Reading the interface between a minibinder and a BON domain-containing protein

Our target is a BON domain-containing protein from Motilibacter, and the sequence we use may be just one domain of it. The site spans a short strand, the face of a helix and a long stretch of loop near the C-terminus, mixing hydrophobic and charged side chains.

The target sequence: MSNWLTTARGNLVNLEQCVSIYVEQVPSDGAWGLRAEVVAGPANTVLGLGRFADEASARLALDAVRKRVAGLTSAHLDLRDEPSNW

We begin with a helical minibinder of 93 residues: SEEEKNFNLPARITSMGILTNLAKSLAKNNFSPETAAEFISEIDEIAAAFKKAVADYKSGKISVAEAKAAMDKSNSELVELIKEILDEAEKLQ

Predicted starting complex, target first:
Amino acid sequence: MSNWLTTARGNLVNLEQCVSIYVEQVPSDGAWGLRAEVVAGPANTVLGLGRFADEASARLALDAVRKRVAGLTSAHLDLRDEPSNW
Amino acid sequence: SEEEKNFNLPARITSMGILTNLAKSLAKNNFSPETAAEFISEIDEIAAAFKKAVADYKSGKISVAEAKAAMDKSNSELVELIKEILDEAEKLQ
Repeated sequence: MSNWLTTARGNLVNLEQCVSIYVEQVPSDGAWGLRAEVVAGPANTVLGLGRFADEASARLALDAVRKRVAGLTSAHLDLRDEPSNW
Repeated sequence: SEEEKNFNLPARITSMGILTNLAKSLAKNNFSPETAAEFISEIDEIAAAFKKAVADYKSGKISVAEAKAAMDKSNSELVELIKEILDEAEKLQ
């Protein structure tokens, strides 16, 4: 049926509508973003799925997405940044 | 401060929050309640160590270097645990 992901901000993204899903280091602060390019109107839009402190964490999240899309796991992916008293 | 900016504490906190939720979501959604609870207990132990490092750093009990080492250790442990969760989940398919 549908491959949906809950982003860090709590939005739902349809993974079947993604043109690409990738990892990119954020130039302004060096964090690592998991991003998706989605079809939106006359031009595609880039959405942030999650933000990570290092490349290994971001690539692990990308691997989780890859496995979900490939049907190798049966779970809705939830990348919400849960409120915490950190 | 220059050390705090280069340290990027906000990104580290956000990253652990996301990884913790991802780990718990994977555990809850791919395993029996009993197995999920075991994973969640491990996740909570790692998160607690990270939270302690944050608190100790903010209170001045440990240096930036000590905080970074403790946070990197917790992050590494959580990454490895998530890899295990994903591998075990795949075996169930």

Structures and outcomes here are all computed, so every statement about binding is a prediction from a model of the interface. Each variant makes one change to the binder and is compared with the parent, the best design up to that point.

We change Leu86 to Trp, in the binder's fourth helix, and predicted affinity falls sharply. Leucine rests against Ala64 on the target's helix, while tryptophan also reaches Leu60, Asp63 and Lys67. Meanwhile the binder's Asn21, Leu22 and Asn30 lose contacts with the target's long loop. The bulky ring probably disturbs how the whole binder sits.

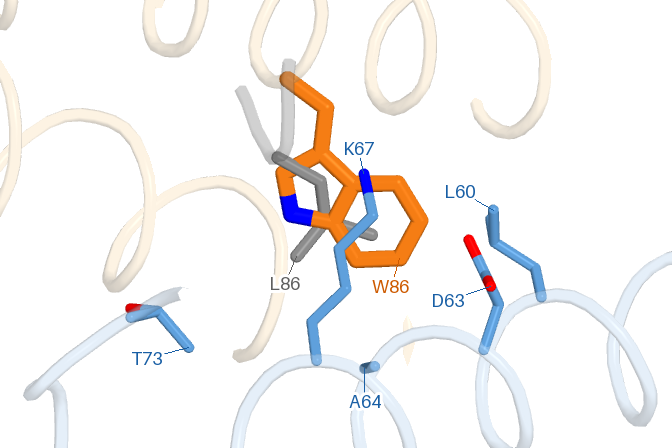
Leu86 to Trp near the target's Leu60, Asp63, Ala64 and Lys67, with the old side chain gray, the new one orange and target residues blue. Throughout, dashed lines are the polar contacts of just the one model drawn; the text goes by what most predictions agree on, which may be fewer bonds.

Asn8 to Tyr, in a binder loop, leaves predicted affinity about the same. A hydrogen bond to the backbone of the target's Asp29 gives way to packing against that residue, apparently an even trade. We keep the asparagine.

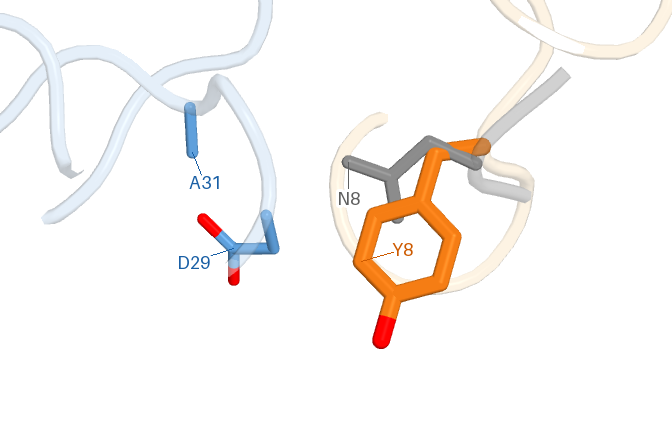
Asn8 to Tyr beside the target's Asp29 and Ala31.

With Leu22 to Lys, in the second helix, the binder is predicted to bind far worse. Leucine packs against the target's Leu79, but with lysine the model cannot place the binder reliably. A likely reason is the cost of bringing a charge into a hydrophobic contact.

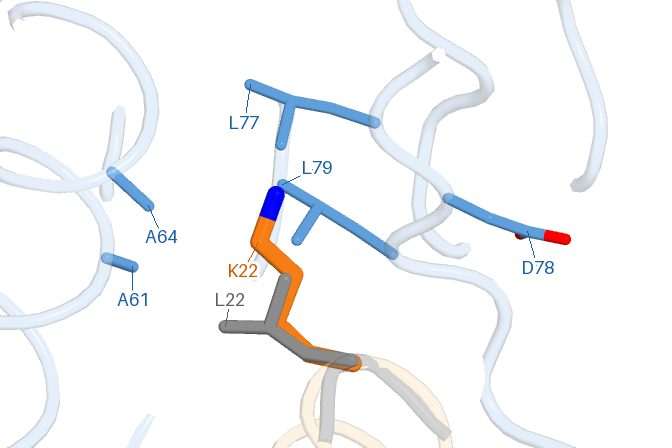
Leu22 to Lys, laid onto the parent's pose, with the target's Ala61, Ala64, Leu77, Asp78 and Leu79.

Ala89 to Thr, late in the fourth helix, is predicted to impair binding. Both side chains only graze the target's Leu72 and Thr73, and the binder's Gln93 stops packing against Thr73. Threonine's branched side chain suits helices less well than alanine, which may unsettle this end.

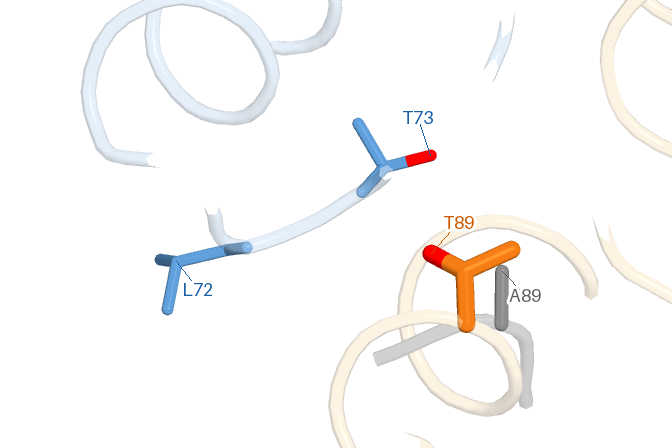
Ala89 to Thr near the target's Leu72 and Thr73.

When we change Ser15 to Met, in the second helix, the modelled interface deteriorates badly. Serine nestles against the target's Phe52 and Ala53 and hydrogen bonds to the Ala53 backbone. The methionine variant has no dependable pose, so we can only infer that the longer side chain lacks room and cannot replace the hydroxyl.

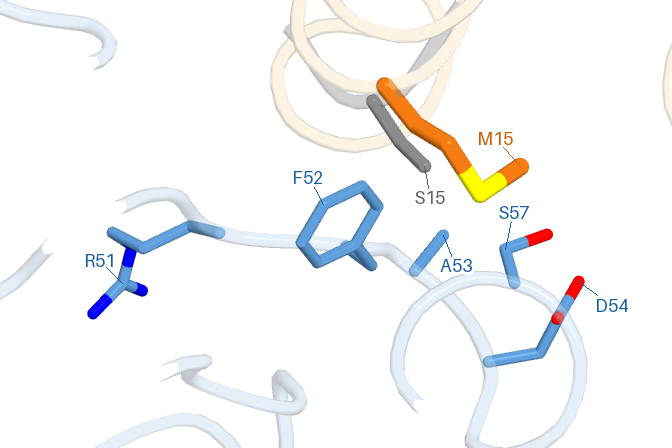
Ser15 to Met with the target's Arg51, Phe52, Ala53, Asp54 and Ser57.

For Val79 to Ile, in the fourth helix, predicted affinity rises. Valine packs on Ser57 and Leu60 of the target's helix, and isoleucine keeps both while reaching Ala56. The extra carbon seems to fill spare room with the same hydrophobic chemistry. This variant becomes the parent.

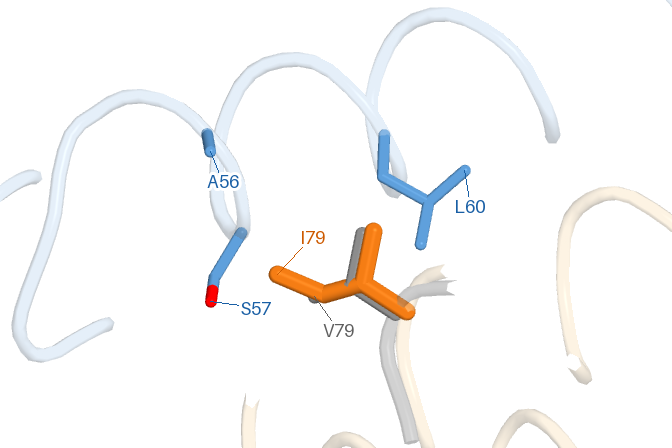
Val79 to Ile against the target's Ala56, Ser57 and Leu60.

One turn back along that helix, Asn75 to Thr is predicted to bind much worse. Asparagine hydrogen bonds to the target's Asp54, whereas threonine makes only glancing contact with Asp54 and Ser57. The binder's Ile18 and Leu22 also lose some packing. Threonine is polar too, but probably too short to make the bond.

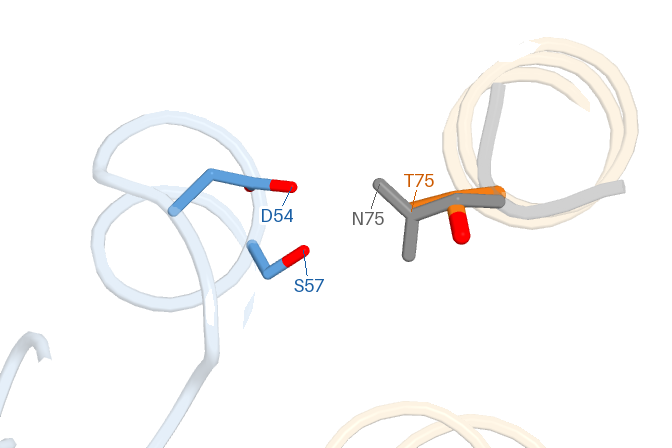
Asn75 to Thr facing the target's Asp54 and Ser57.

We change Gly17 to Ala, in the second helix, and the modelled interface improves. Glycine hardly meets the target, but alanine's methyl group packs against the target's Trp86. The binder's Thr20 joins it there, Leu26 reaches the target's Leu77, and Lys51 bonds to the backbone of the target's Asn85, although Asn21 stops packing on the target's Arg80. Added packing and a steadier helix could both contribute. We carry Ala17 forward alongside Ile79.

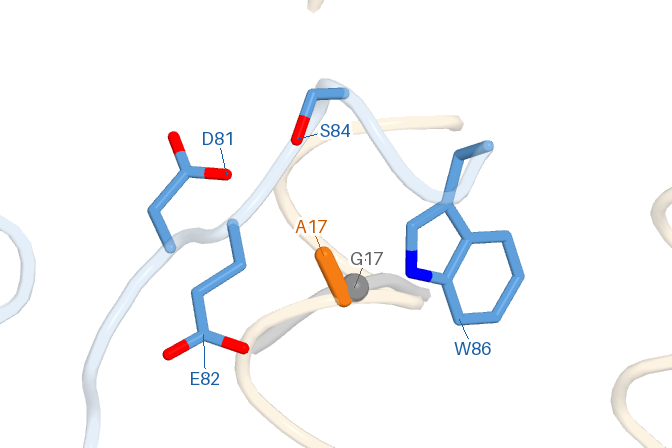
Gly17 to Ala with the target's Asp81, Glu82, Ser84 and Trp86.

Glu90 to Tyr, toward the end of the fourth helix, lowers predicted affinity. Tyrosine still packs on the target's Leu72 but cannot keep glutamate's salt bridge to the target's Lys67. The binder's Asp87 loses its own bridge to that lysine, and Gln93 its hydrogen bond to the target's Ser74. The negative charge appears to help hold this region together.

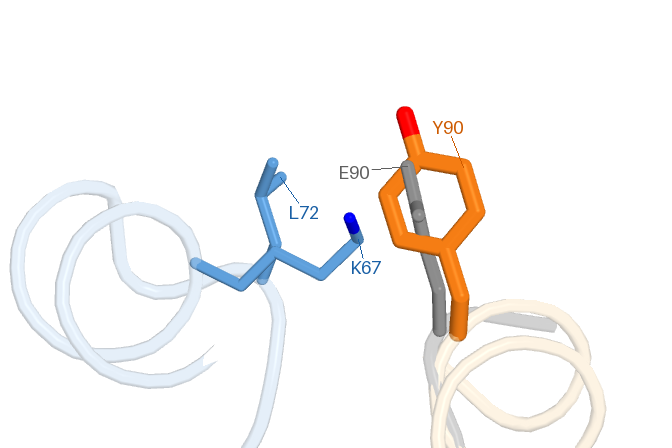
Glu90 to Tyr near the target's Lys67 and Leu72.

The binder is predicted to bind worse with Ile82 to Met, also in the fourth helix. Either residue packs on the target's Leu60. Elsewhere, the binder's Asn21 gains a bond to the backbone of the target's Asp78, but Leu22 and Ser25 lose contacts with Asp78, and Leu22 leaves the target's Ala64. Perhaps the longer, more flexible methionine shifts the neighboring helix.

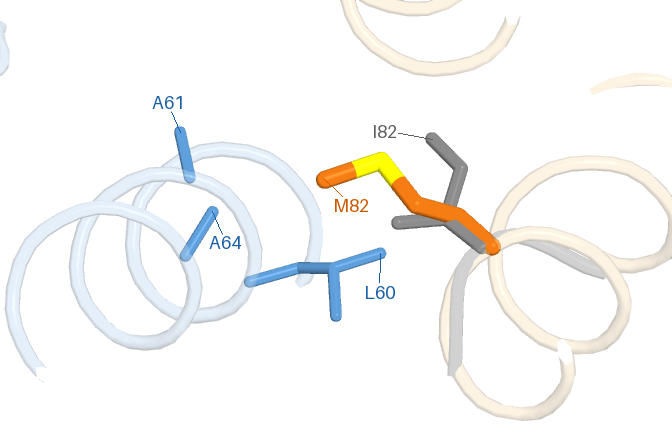
Ile82 to Met with the target's Leu60, Ala61 and Ala64.

Ala17 to Ile makes no appreciable difference to predicted binding. Isoleucine keeps the contact with the target's Trp86 and adds Asp81, Glu82 and Pro83, while the binder's Lys51 loses its bond to the target's Asn85. There seems to be room here, but filling it brings no net gain, and alanine stays.

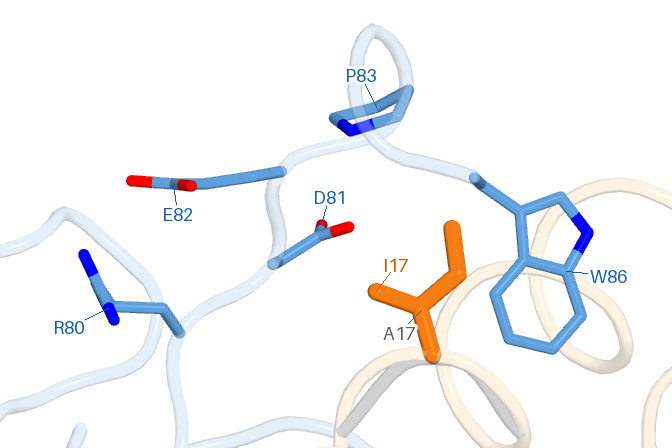
Ala17 to Ile among the target's Arg80, Asp81, Glu82, Pro83 and Trp86.

After Leu19 to Glu, in the second helix, predicted affinity falls steeply. Leucine packs against the target's Phe52 and Ser57. Glutamate still touches Phe52 and even hydrogen bonds to Ser57, but that bond probably cannot repay the cost of taking a carboxylate out of water and setting it against an aromatic ring.

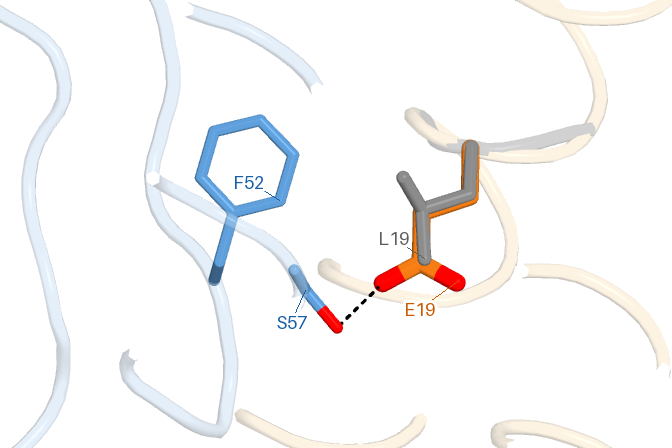
Leu19 to Glu beside the target's Phe52 and Ser57.

Asn21 to Asp, in the same helix, is predicted to impair binding severely. Asparagine hydrogen bonds to the backbone of the target's Arg80. Aspartate loses that bond and brings a negative charge near the target's Glu82, and the binder's Ile18 comes away from the target's Ala8, Gly50 and Arg51. Since the shapes are so alike, we suspect the charge and the missing donor group.

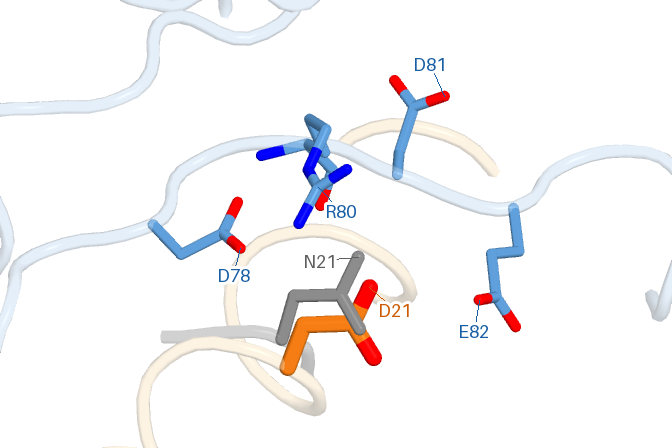
Asn21 to Asp with the target's Asp78, Arg80, Asp81 and Glu82.

With Glu90 to Trp, the modelled interface deteriorates greatly. As with tyrosine, packing on the target's Leu72 survives and both salt bridges to Lys67 disappear. The binder's Gln93 loses contacts with the target's Thr73 and Ser74, though Asn29 gains a bond to Ser74. Neither ring seems able to stand in for the charge.

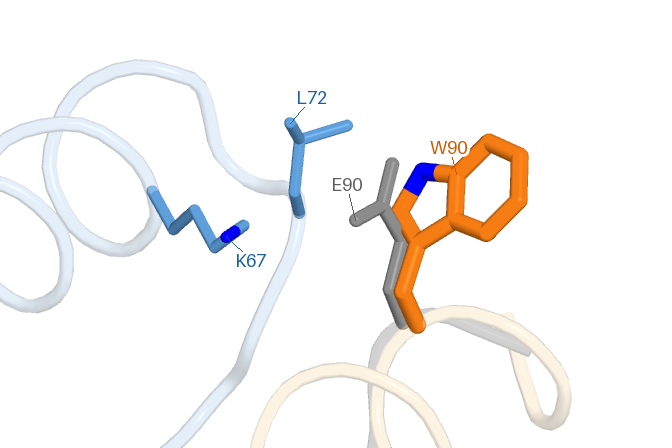
Glu90 to Trp near the target's Lys67 and Leu72.

The variant carrying Asn21 to Glu is predicted to bind far worse. Glutamate packs on the target's Arg80 but gives up the backbone bond and lies close to the target's Asp78. The binder's Leu26 leaves the target's Leu77, and bonds around the target's Ser74 rearrange. Both acids end up near a negative charge, which points to repulsion from this acidic loop.

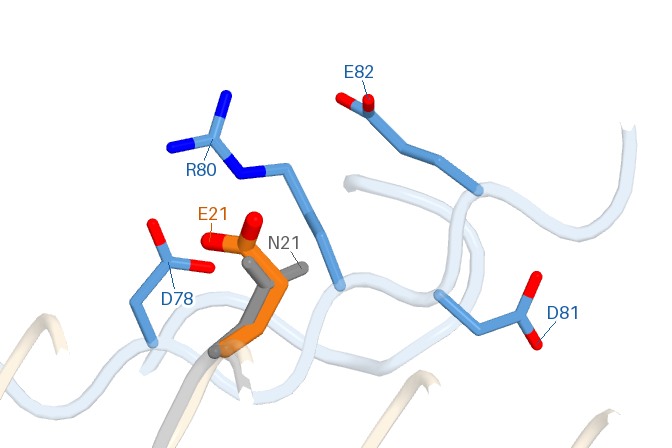
Asn21 to Glu with the target's Asp78, Arg80, Asp81 and Glu82.

We change Leu86 to Ile, and predicted affinity falls. Both isomers pack on the target's Ala64 and Lys67. The binder's Glu90 now packs on that lysine as well, but Asp87 loses its salt bridge to it. Taken with the tryptophan variant, this suggests that the position is sensitive to shape as well as size.

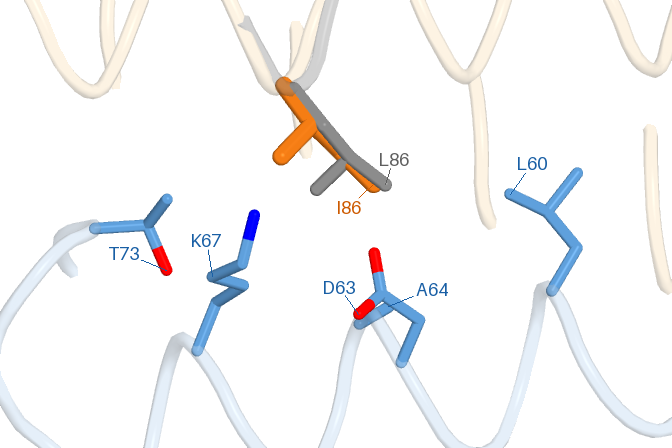
Leu86 to Ile with the target's Leu60, Asp63, Ala64 and Lys67.

Asn29 to Asp, late in the binder's second helix, is predicted to improve binding. Both residues pack on the target's Ala75 and hydrogen bond to the backbone of His76, so the contacts do not explain the gain. We keep the change.

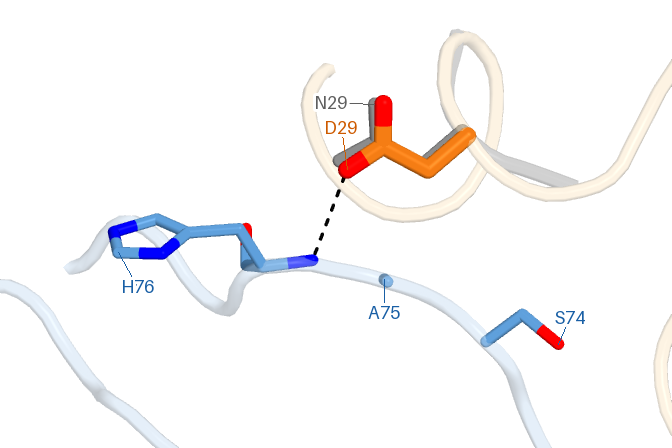
Asn29 to Asp beside the target's Ser74, Ala75 and His76.

The best design overall therefore combines Val79 to Ile, Gly17 to Ala and Asn29 to Asp. Its modelled interface is confident, and it is predicted to bind far better than the starting design.

The final sequence: SEEEKNFNLPARITSMAILTNLAKSLAKDNFSPETAAEFISEIDEIAAAFKKAVADYKSGKISVAEAKAAMDKSNSELIELIKEILDEAEKLQ

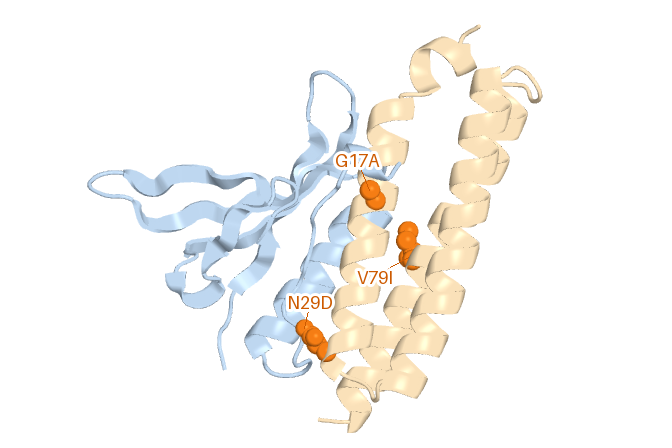
The final complex, with the target pale blue, the binder pale orange and side chains that differ from the start as orange spheres.

So what does this target want? The predictions favor a hydrophobic center. The binder's Leu19 and Leu22, with the untested Ile18, cover the target's Phe52 and Leu79, while Ile79, Ile82 and Leu86 line the target's helix. Against the target's Trp86, alanine or isoleucine at position 17 is preferable to glycine.

Around that center, the predictions favor precise polar partners: a small serine at 15 for the target's Ala53 backbone, asparagine at 75 for Asp54, neutral asparagine at 21 for the Arg80 backbone, aspartate at 29 beside His76, and acids at 87 and 90 for Lys67. They argue against charge at 19 or 22, acids at 21, aromatic rings at 90, extra bulk at 15 or 86, threonine at 75 or 89, and even the mild swaps to methionine at 82 and isoleucine at 86. Added contacts count for little in these models when they displace the ones already there.